Biochemist: What is the target, and where does the binder sit?

Structural biologist: It is thymidylate synthase from an unclassified Synechococcus, possibly just one domain. The binder, a nanobody, sits on a mostly helical patch with adjoining loop residues. Every structure and binding change here is a computer prediction, not an observation.

Biochemist: The target sequence is: MVDLLPPALADGSGGVSQVLEDRESALQRRRDAEVLLAQFVRGQMTRHYWGHFAASLEDLGLLTGEHLEARVERGDGYSRLWLMPRRGGEAFLADVRLRGDRLERRLCRGDASSAAQGPSLGCPAGWNEFAAEEISNTWN

The starting nanobody, numbered sequentially rather than by an antibody scheme, is: EVQLVESGGGLVQTGDSLRLSCAASGSTSGINYMAWFRQAPGKQRELVARVNSKGTANYADFAKVRFTISRDTAKQTVYLQMSSLRPEDTAVYYCAVLKGINDYWGQGTQVTVSS

Computed backbone of the complex, before any changes:
Amino acid sequence: MVDLLPPALADGSGGVSQVLEDRESALQRRRDAEVLLAQFVRGQMTRHYWGHFAASLEDLGLLTGEHLEARVERGDGYSRLWLMPRRGGEAFLADVRLRGDRLERRLCRGDASSAAQGPSLGCPAGWNEFAAEEISNTWN
Amino acid sequence: EVQLVESGGGLVQTGDSLRLSCAASGSTSGINYMAWFRQAPGKQRELVARVNSKGTANYADFAKVRFTISRDTAKQTVYLQMSSLRPEDTAVYYCAVLKGINDYWGQGTQVTVSS
């Protein structure tokens, strides 16, 4: 951590150290959220094979961290997990749904202030979709 | 992490009854469901019945009348009582458990019903 700073900057600033700690904390929260999204997608695909999507993270045996509030939506042929920051910042969405006889998945992240929760097929406006393959490769 | 051993399959005649058993071992705490699935030749594997930790059972339509699933939590064992067997019940029957986000599967036991 400290080895990433020039010696002159490490010498002179508690503000630089705080900025690095804040950025590192945000990146760790993103990583943890993305793990939880991948676990949710995997779990809901399995539960669908067993007859029904799970209604909650608790049913799946999953827990959120203290920085994110989780909400699970379940409807006819789909389930969504919203992860919303308690104090502002980055938010996340996983969507698992039937298209014909196949399950499709979509993962999104973006700014919580621009989240529009509703029956949308894509990511919220201004959010970015990211690949489930990156997360799956980490756990496979 | 969960190992499953099925038993009780075999060759029977139309109209016979048969009881399948499946013992779970290993990390068995936190099992949400225990279930039986079956796969006939050339067909997709299908749910027969499942039972939750409270003993609440759900059945596929073809199984509702003739099959009963039950669970012995002390033995970590699930049973499938099959009655009035028909040739179309011929399949490999698989025991499965669902724990959290993972399922675990047995190797299967063959049930063959002759006319």

The first step is N102Y in CDR3, where the asparagine grazes target R42. Does the variant bind more tightly?

Structural biologist: No, predicted binding is essentially unchanged. The tyrosine packs against R42, apparently to little benefit, so the starting design remains the current lead.

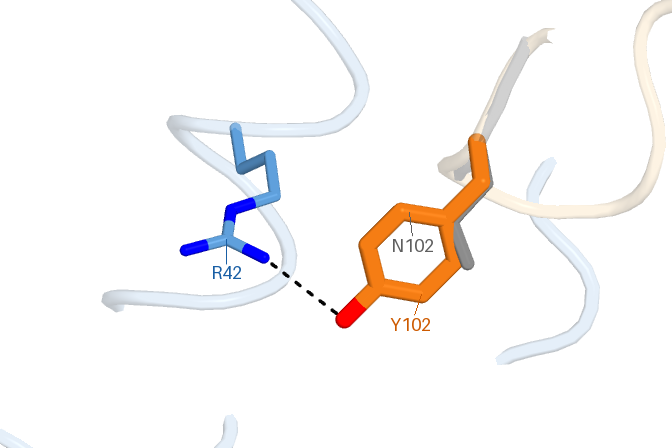
N102Y beside target R42, with the old side chain gray, the new one orange and target residues blue. Each close-up shows one of several predicted models, with close polar atoms joined by dashes; the text counts only contacts that most of the models share.

Biochemist: K54R changes a CDR2 lysine with no stable target contact. Does it damage the interface?

Structural biologist: No, binding likely holds. Arginine keeps the charge and finds no steady partner either. The edit is not kept.

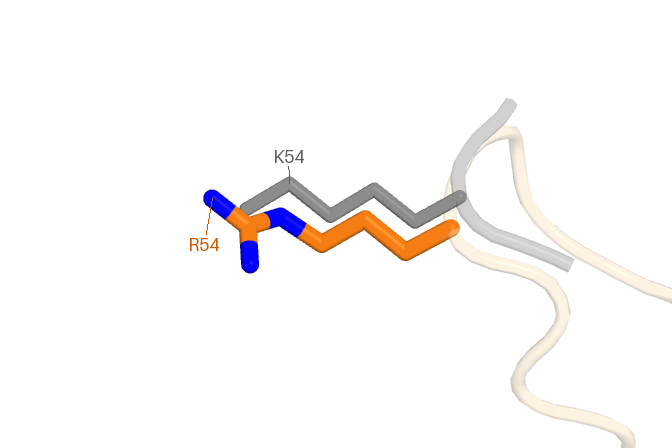
K54R, with no target residue close enough to draw.

Biochemist: L98 in CDR3 lies against target R47 and W50. True or false: L98N costs some binding.

Structural biologist: True, a large loss is predicted, and the model cannot place the binder reliably. Losing leucine's nonpolar surface may be the cause in this particular sequence. Leucine stays.

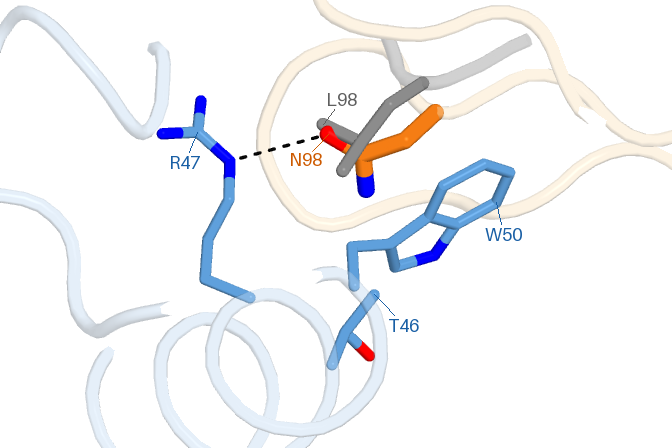
L98N with target T46, R47 and W50.

Biochemist: I101 in CDR3 nestles among target Q39, G43, L60 and L62. Does I101F bind more tightly than the current lead?

Structural biologist: No, far less tightly in the prediction, with no trustworthy pose. A rigid ring may be too bulky for this niche between helix and loop, so isoleucine stays.

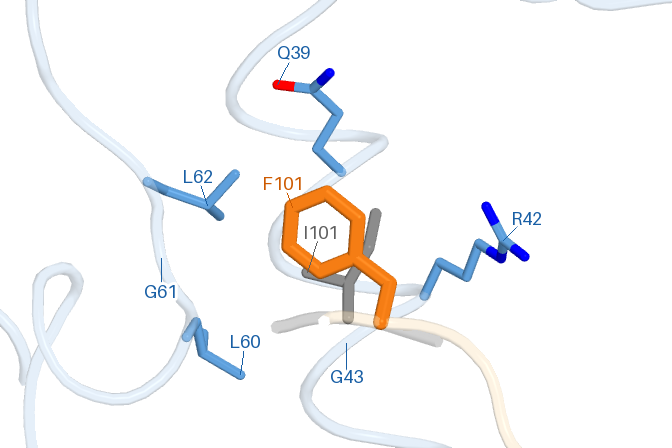
I101F with target Q39, R42, G43, L60, G61 and L62.

Biochemist: Y33 in CDR1 rests on target W50. Is Y33E likely to hurt the interaction?

Structural biologist: No, it is predicted to help, and this becomes the current lead. Glutamate still packs against W50, and the binder's R50, already hydrogen-bonded to that tryptophan's backbone, now packs there too. Perhaps the smaller, acidic side chain helps position the arginine.

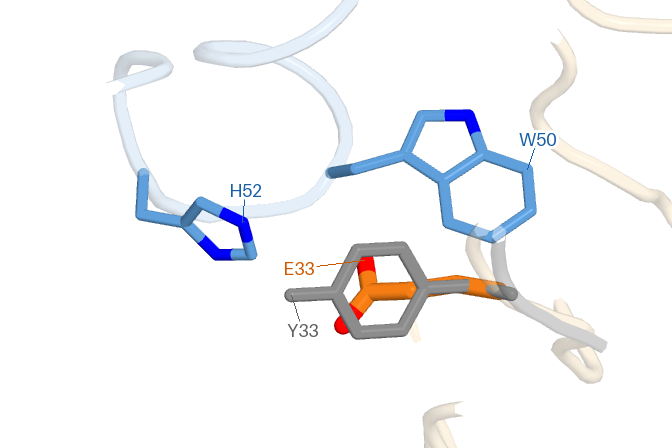
Y33E with target W50 and H52.

Biochemist: N32 in CDR1 hydrogen-bonds to target R47. Does N32T tighten binding?

Structural biologist: No, computed binding is about the same. Threonine only brushes target R47 and D59, suggesting the hydrogen bond contributes little. The current lead stands.

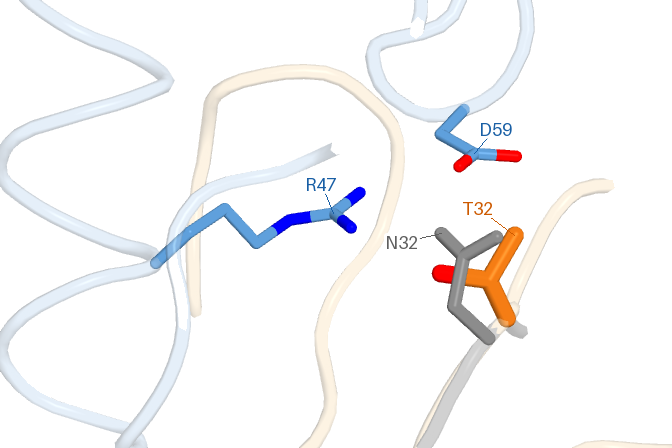
N32T with target R47 and D59.

Biochemist: M34, also in CDR1, hardly reaches target W50. Does M34F harm the interface?

Structural biologist: No, binding is expected to hold, and the edit is set aside. Phenylalanine is equally peripheral. The binder's R50 stops packing on W50, so that contact alone probably doesn't explain the Y33E gain.

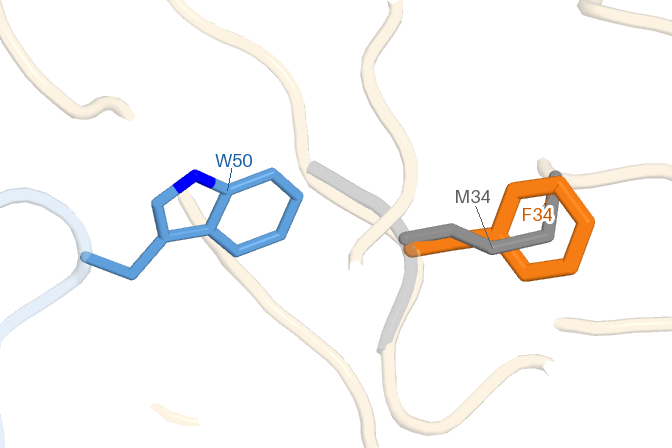
M34F with target W50.

Biochemist: Back to L98, against target R47 and W50. True or false: L98F sacrifices binding.

Structural biologist: True, predicted binding falls sharply, so it is dropped. The ring also reaches target T46 and L60, but two hydrogen bonds disappear: the binder's G100 backbone to R47, and its D103 to W50. The extra bulk probably displaces CDR3.

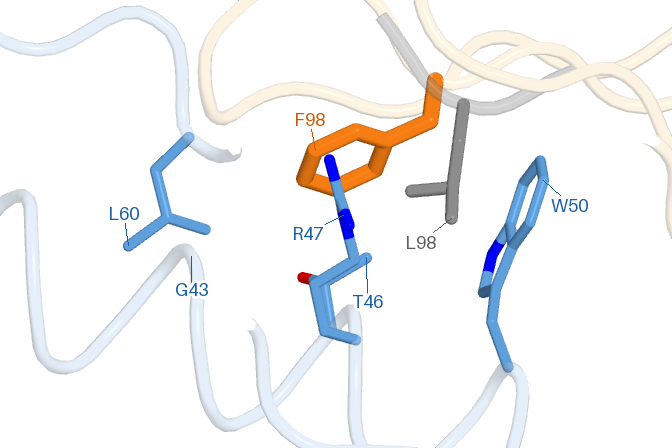
L98F with target G43, T46, R47, W50 and L60.

Biochemist: V97 in CDR3 only skims target W50. Does V97I bind more tightly?

Structural biologist: No, just as tightly in the model. Isoleucine skims W50 too, so the added carbon seems to buy nothing. Valine stays.

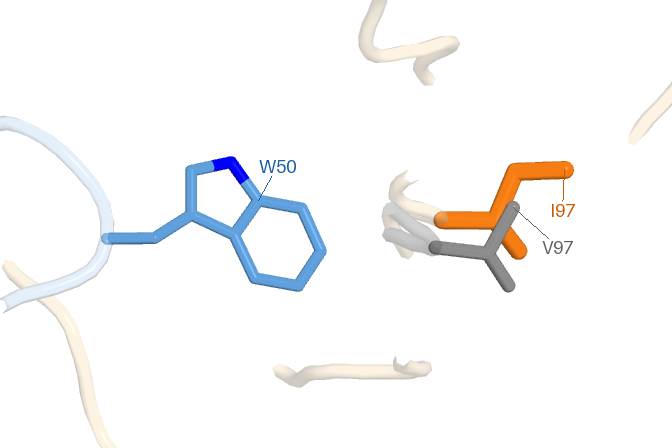
V97I with target W50.

Biochemist: L98D puts an acid where leucine meets target R47 and W50. Is that likely to hurt?

Structural biologist: Yes, it likely does, and it isn't kept. Aspartate retains both contacts and forms a salt bridge with R47, but that may not repay the cost of stripping water from a charge beside the tryptophan.

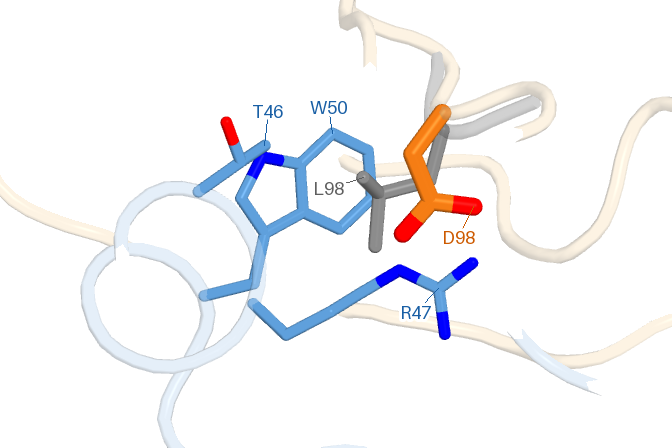
L98D with target T46, R47 and W50.

Biochemist: Next is N32D+R50V+D103H. N32 hydrogen-bonds to target R47. R50 in CDR2 packs against and hydrogen-bonds to target W50 and H52, while D103 contacts target T46 and W50, hydrogen-bonding to the latter. Is binding tighter?

Structural biologist: No, predicted binding is weaker, and the current lead stands. D32 makes a salt bridge with R47, H103 keeps the W50 bond and adds target Y49 and W139, and the binder's L98 and I101 gain contacts with T46. But V50 only packs on W50. Losing arginine's hydrogen bonds may outweigh the gains, though no edit is isolated.

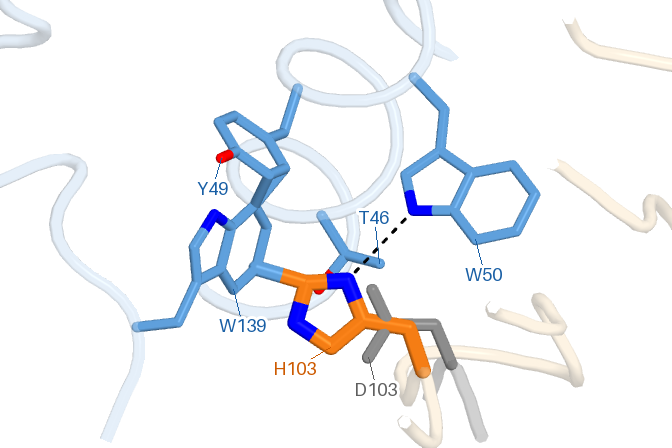
D103H with target T46, Y49, W50 and W139.

Biochemist: In CDR3, L98 touches target R47 and W50, the G100 backbone bonds to R47, and I101 fills its niche by target L60 and L62. Does L98M+G100N+I101L damage the interface?

Structural biologist: Yes, binding likely suffers, so all are dropped. M98 adds target T46, and N100 keeps the backbone bond while reaching target L60 and G61. However, L101 loses target G43, and the binder's R50 no longer packs on W50. The loop may fit less snugly, but the blame can't be divided.

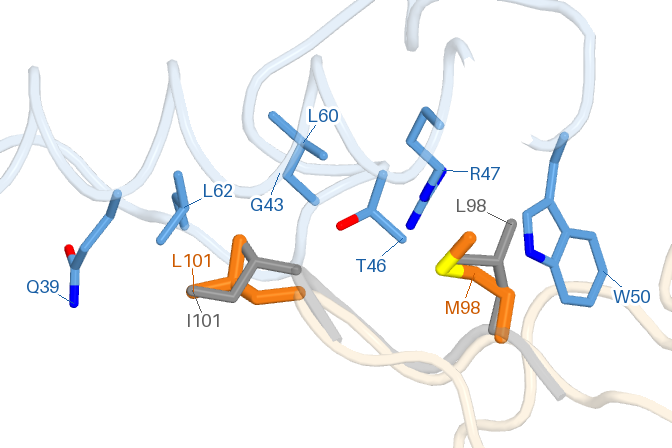
I101L and L98M with target Q39, G43, T46, R47, W50, L60 and L62.

Biochemist: A57 and N58 in CDR2 have no steady target contact, while L98 lies on target R47 and W50. True or false: A57P+N58Y+L98N costs binding.

Structural biologist: False; it is predicted to gain binding and becomes the current lead. N98 packs against R47 and W50, while P57 and Y58 make no lasting contact.

Biochemist: How does that square with L98N alone?

Structural biologist: The contacts don't explain it. That earlier variant lacked E33 as well as P57 and Y58, so asparagine's effect seems to depend on its surroundings. Proline might stiffen CDR2, but no single edit can take the credit.

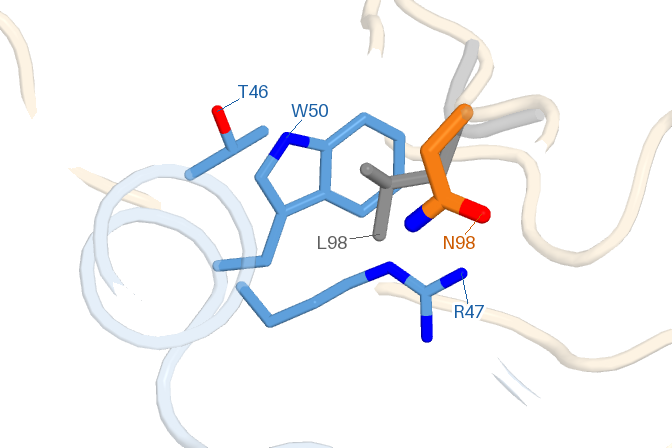
L98N with target T46, R47 and W50.

Biochemist: S29 in CDR1 and S53 in CDR2 lack stable target contacts, and N98 meets target R47 and W50. Does S29F+S53T+N98K bind more tightly?

Structural biologist: No, much less tightly by prediction, and the pose is uncertain. Lysine could be repelled by R47, though the other edits may contribute. None is kept.

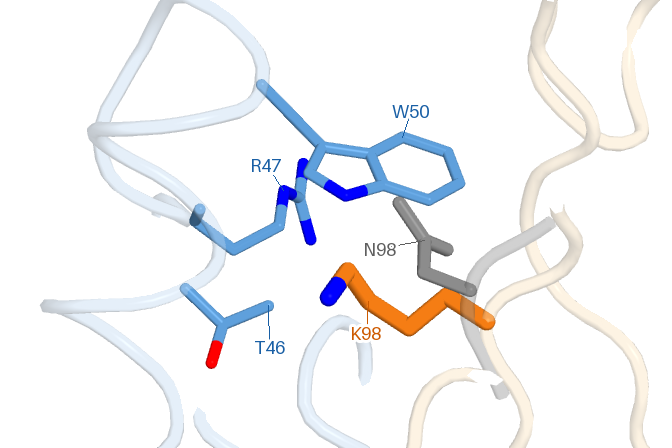
N98K with target T46, R47 and W50.

Biochemist: A35 in CDR1 and A96 in CDR3 both press on target W50, which V97 grazes. Is A35S+A96V+V97I likely to hurt?

Structural biologist: Yes, severely in the model, which finds no dependable pose, so we keep the current lead. V97I was neutral earlier, which casts suspicion on the alanine replacements. They may crowd the tryptophan or make its pocket too polar.

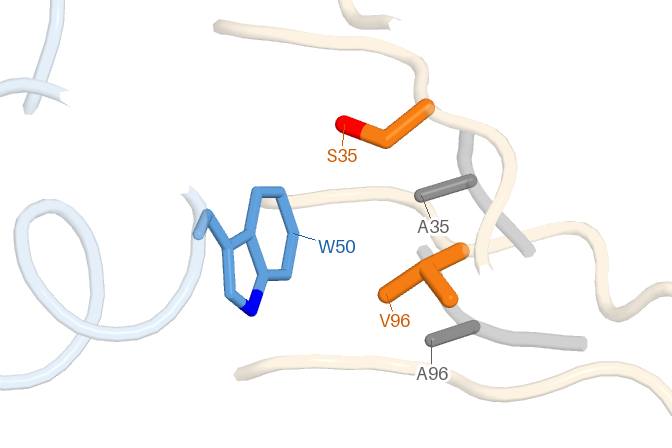
A96V and A35S with target W50.

Biochemist: E33, N98 and D103 all contact target W50. E33 also hydrogen-bonds to target H52, and D103 to W50 itself. Does E33Q+N98S+D103Y tighten binding?

Structural biologist: No, expected binding is far weaker, with no clear placement, and it is discarded. Removing two acids and changing side-chain sizes around W50 may disrupt the pocket, but the effects can't be separated.

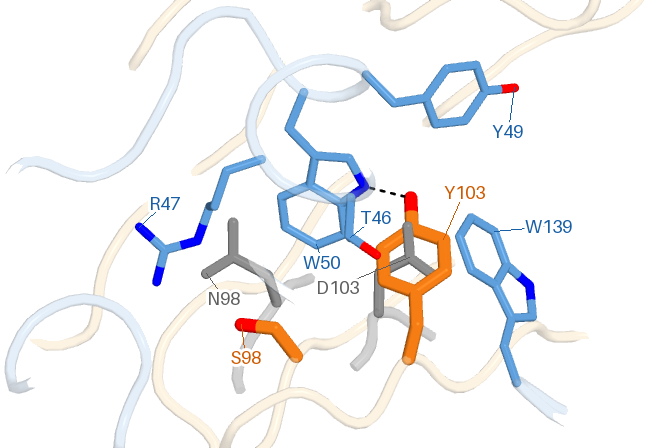
D103Y and N98S with target T46, R47, Y49, W50 and W139.

Biochemist: V97 brushes target W50, I101 now contacts target Q39, R42, G43 and L62, and D103 bonds to W50. Does V97F+I101S+D103M damage the interface?

Structural biologist: Yes, binding likely suffers greatly, and no convincing pose emerges. Serine would leave the isoleucine's niche underfilled, and methionine cannot reproduce aspartate's hydrogen bonding; either could matter. The current lead stands.

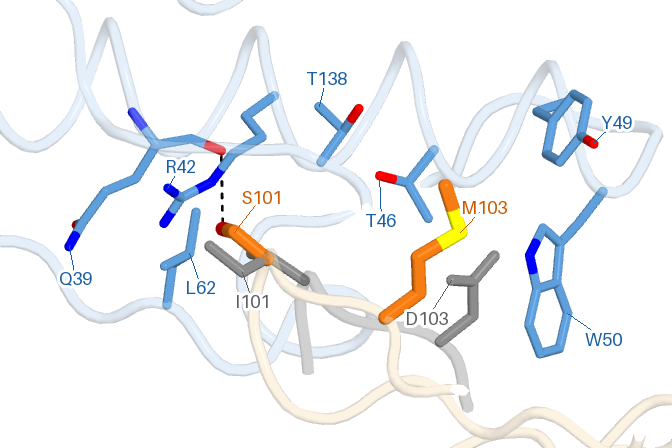
I101S and D103M with target Q39, R42, T46, Y49, W50, L62 and T138.

Biochemist: N32 now hydrogen-bonds to the backbone of target D59, A35 sits against target W50, and N102 bonds to target R42. True or false: N32P+A35R+N102Y costs binding.

Structural biologist: True, the predicted loss is large and the pose unreliable, so it is not kept. N102Y was tolerated earlier, making the others likelier causes: arginine may not fit beside W50, and proline could distort CDR1.

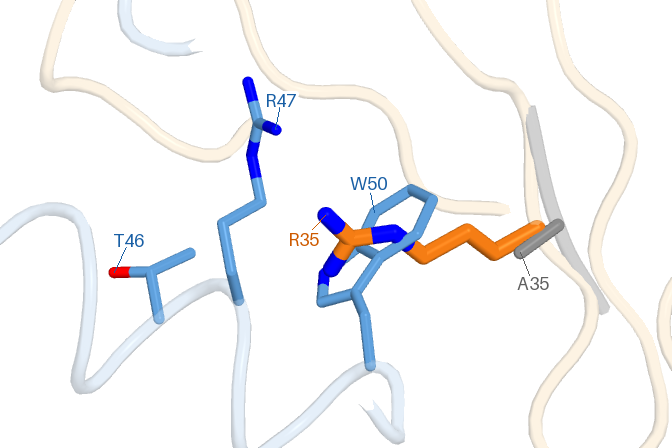
A35R, with the variant laid onto the earlier design's pose, beside target T46, R47 and W50.

Biochemist: Which design is best overall?

Structural biologist: The one carrying Y33E+A57P+N58Y+L98N. It is predicted to bind far better than the start, with moderate confidence in its interface.

Its sequence is: EVQLVESGGGLVQTGDSLRLSCAASGSTSGINEMAWFRQAPGKQRELVARVNSKGTPYYADFAKVRFTISRDTAKQTVYLQMSSLRPEDTAVYYCAVNKGINDYWGQGTQVTVSS

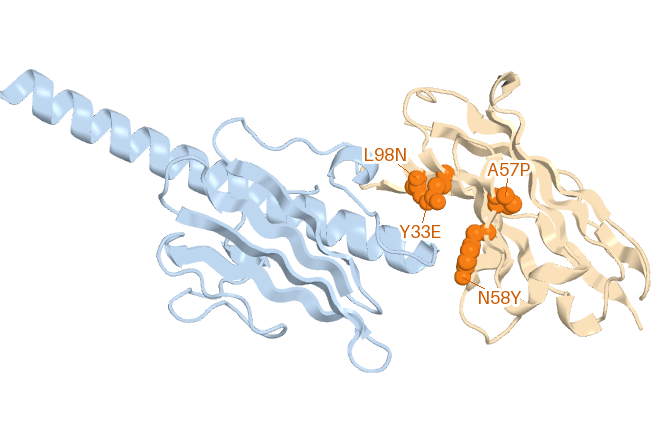
The final complex, with the target pale blue, the binder pale orange and side chains that differ from the start as orange spheres.

Biochemist: So what does this target want from a binder?

Structural biologist: The predictions favor enclosing target W50. On the binder, that means small alanines at 35 and 96, glutamate rather than tyrosine at 33, and R50 and D103 supplying hydrogen bonds, with E33 and R50 also bonding to target H52. Framework residues F37, R45 and W105 cover target Y49, though none was varied.

In CDR3, they favor the G100 backbone bond to target R47, a branched, nonpolar isoleucine at 101, and a medium-sized, uncharged residue at 98: leucine, or asparagine alongside E33, P57 and Y58. They disfavor phenylalanine at 98 or 101, charge at 98 and, judging only from combined edits, enlarging the alanines or replacing R50 or D103. Extra contacts or salt bridges alone are no reason to expect tighter binding.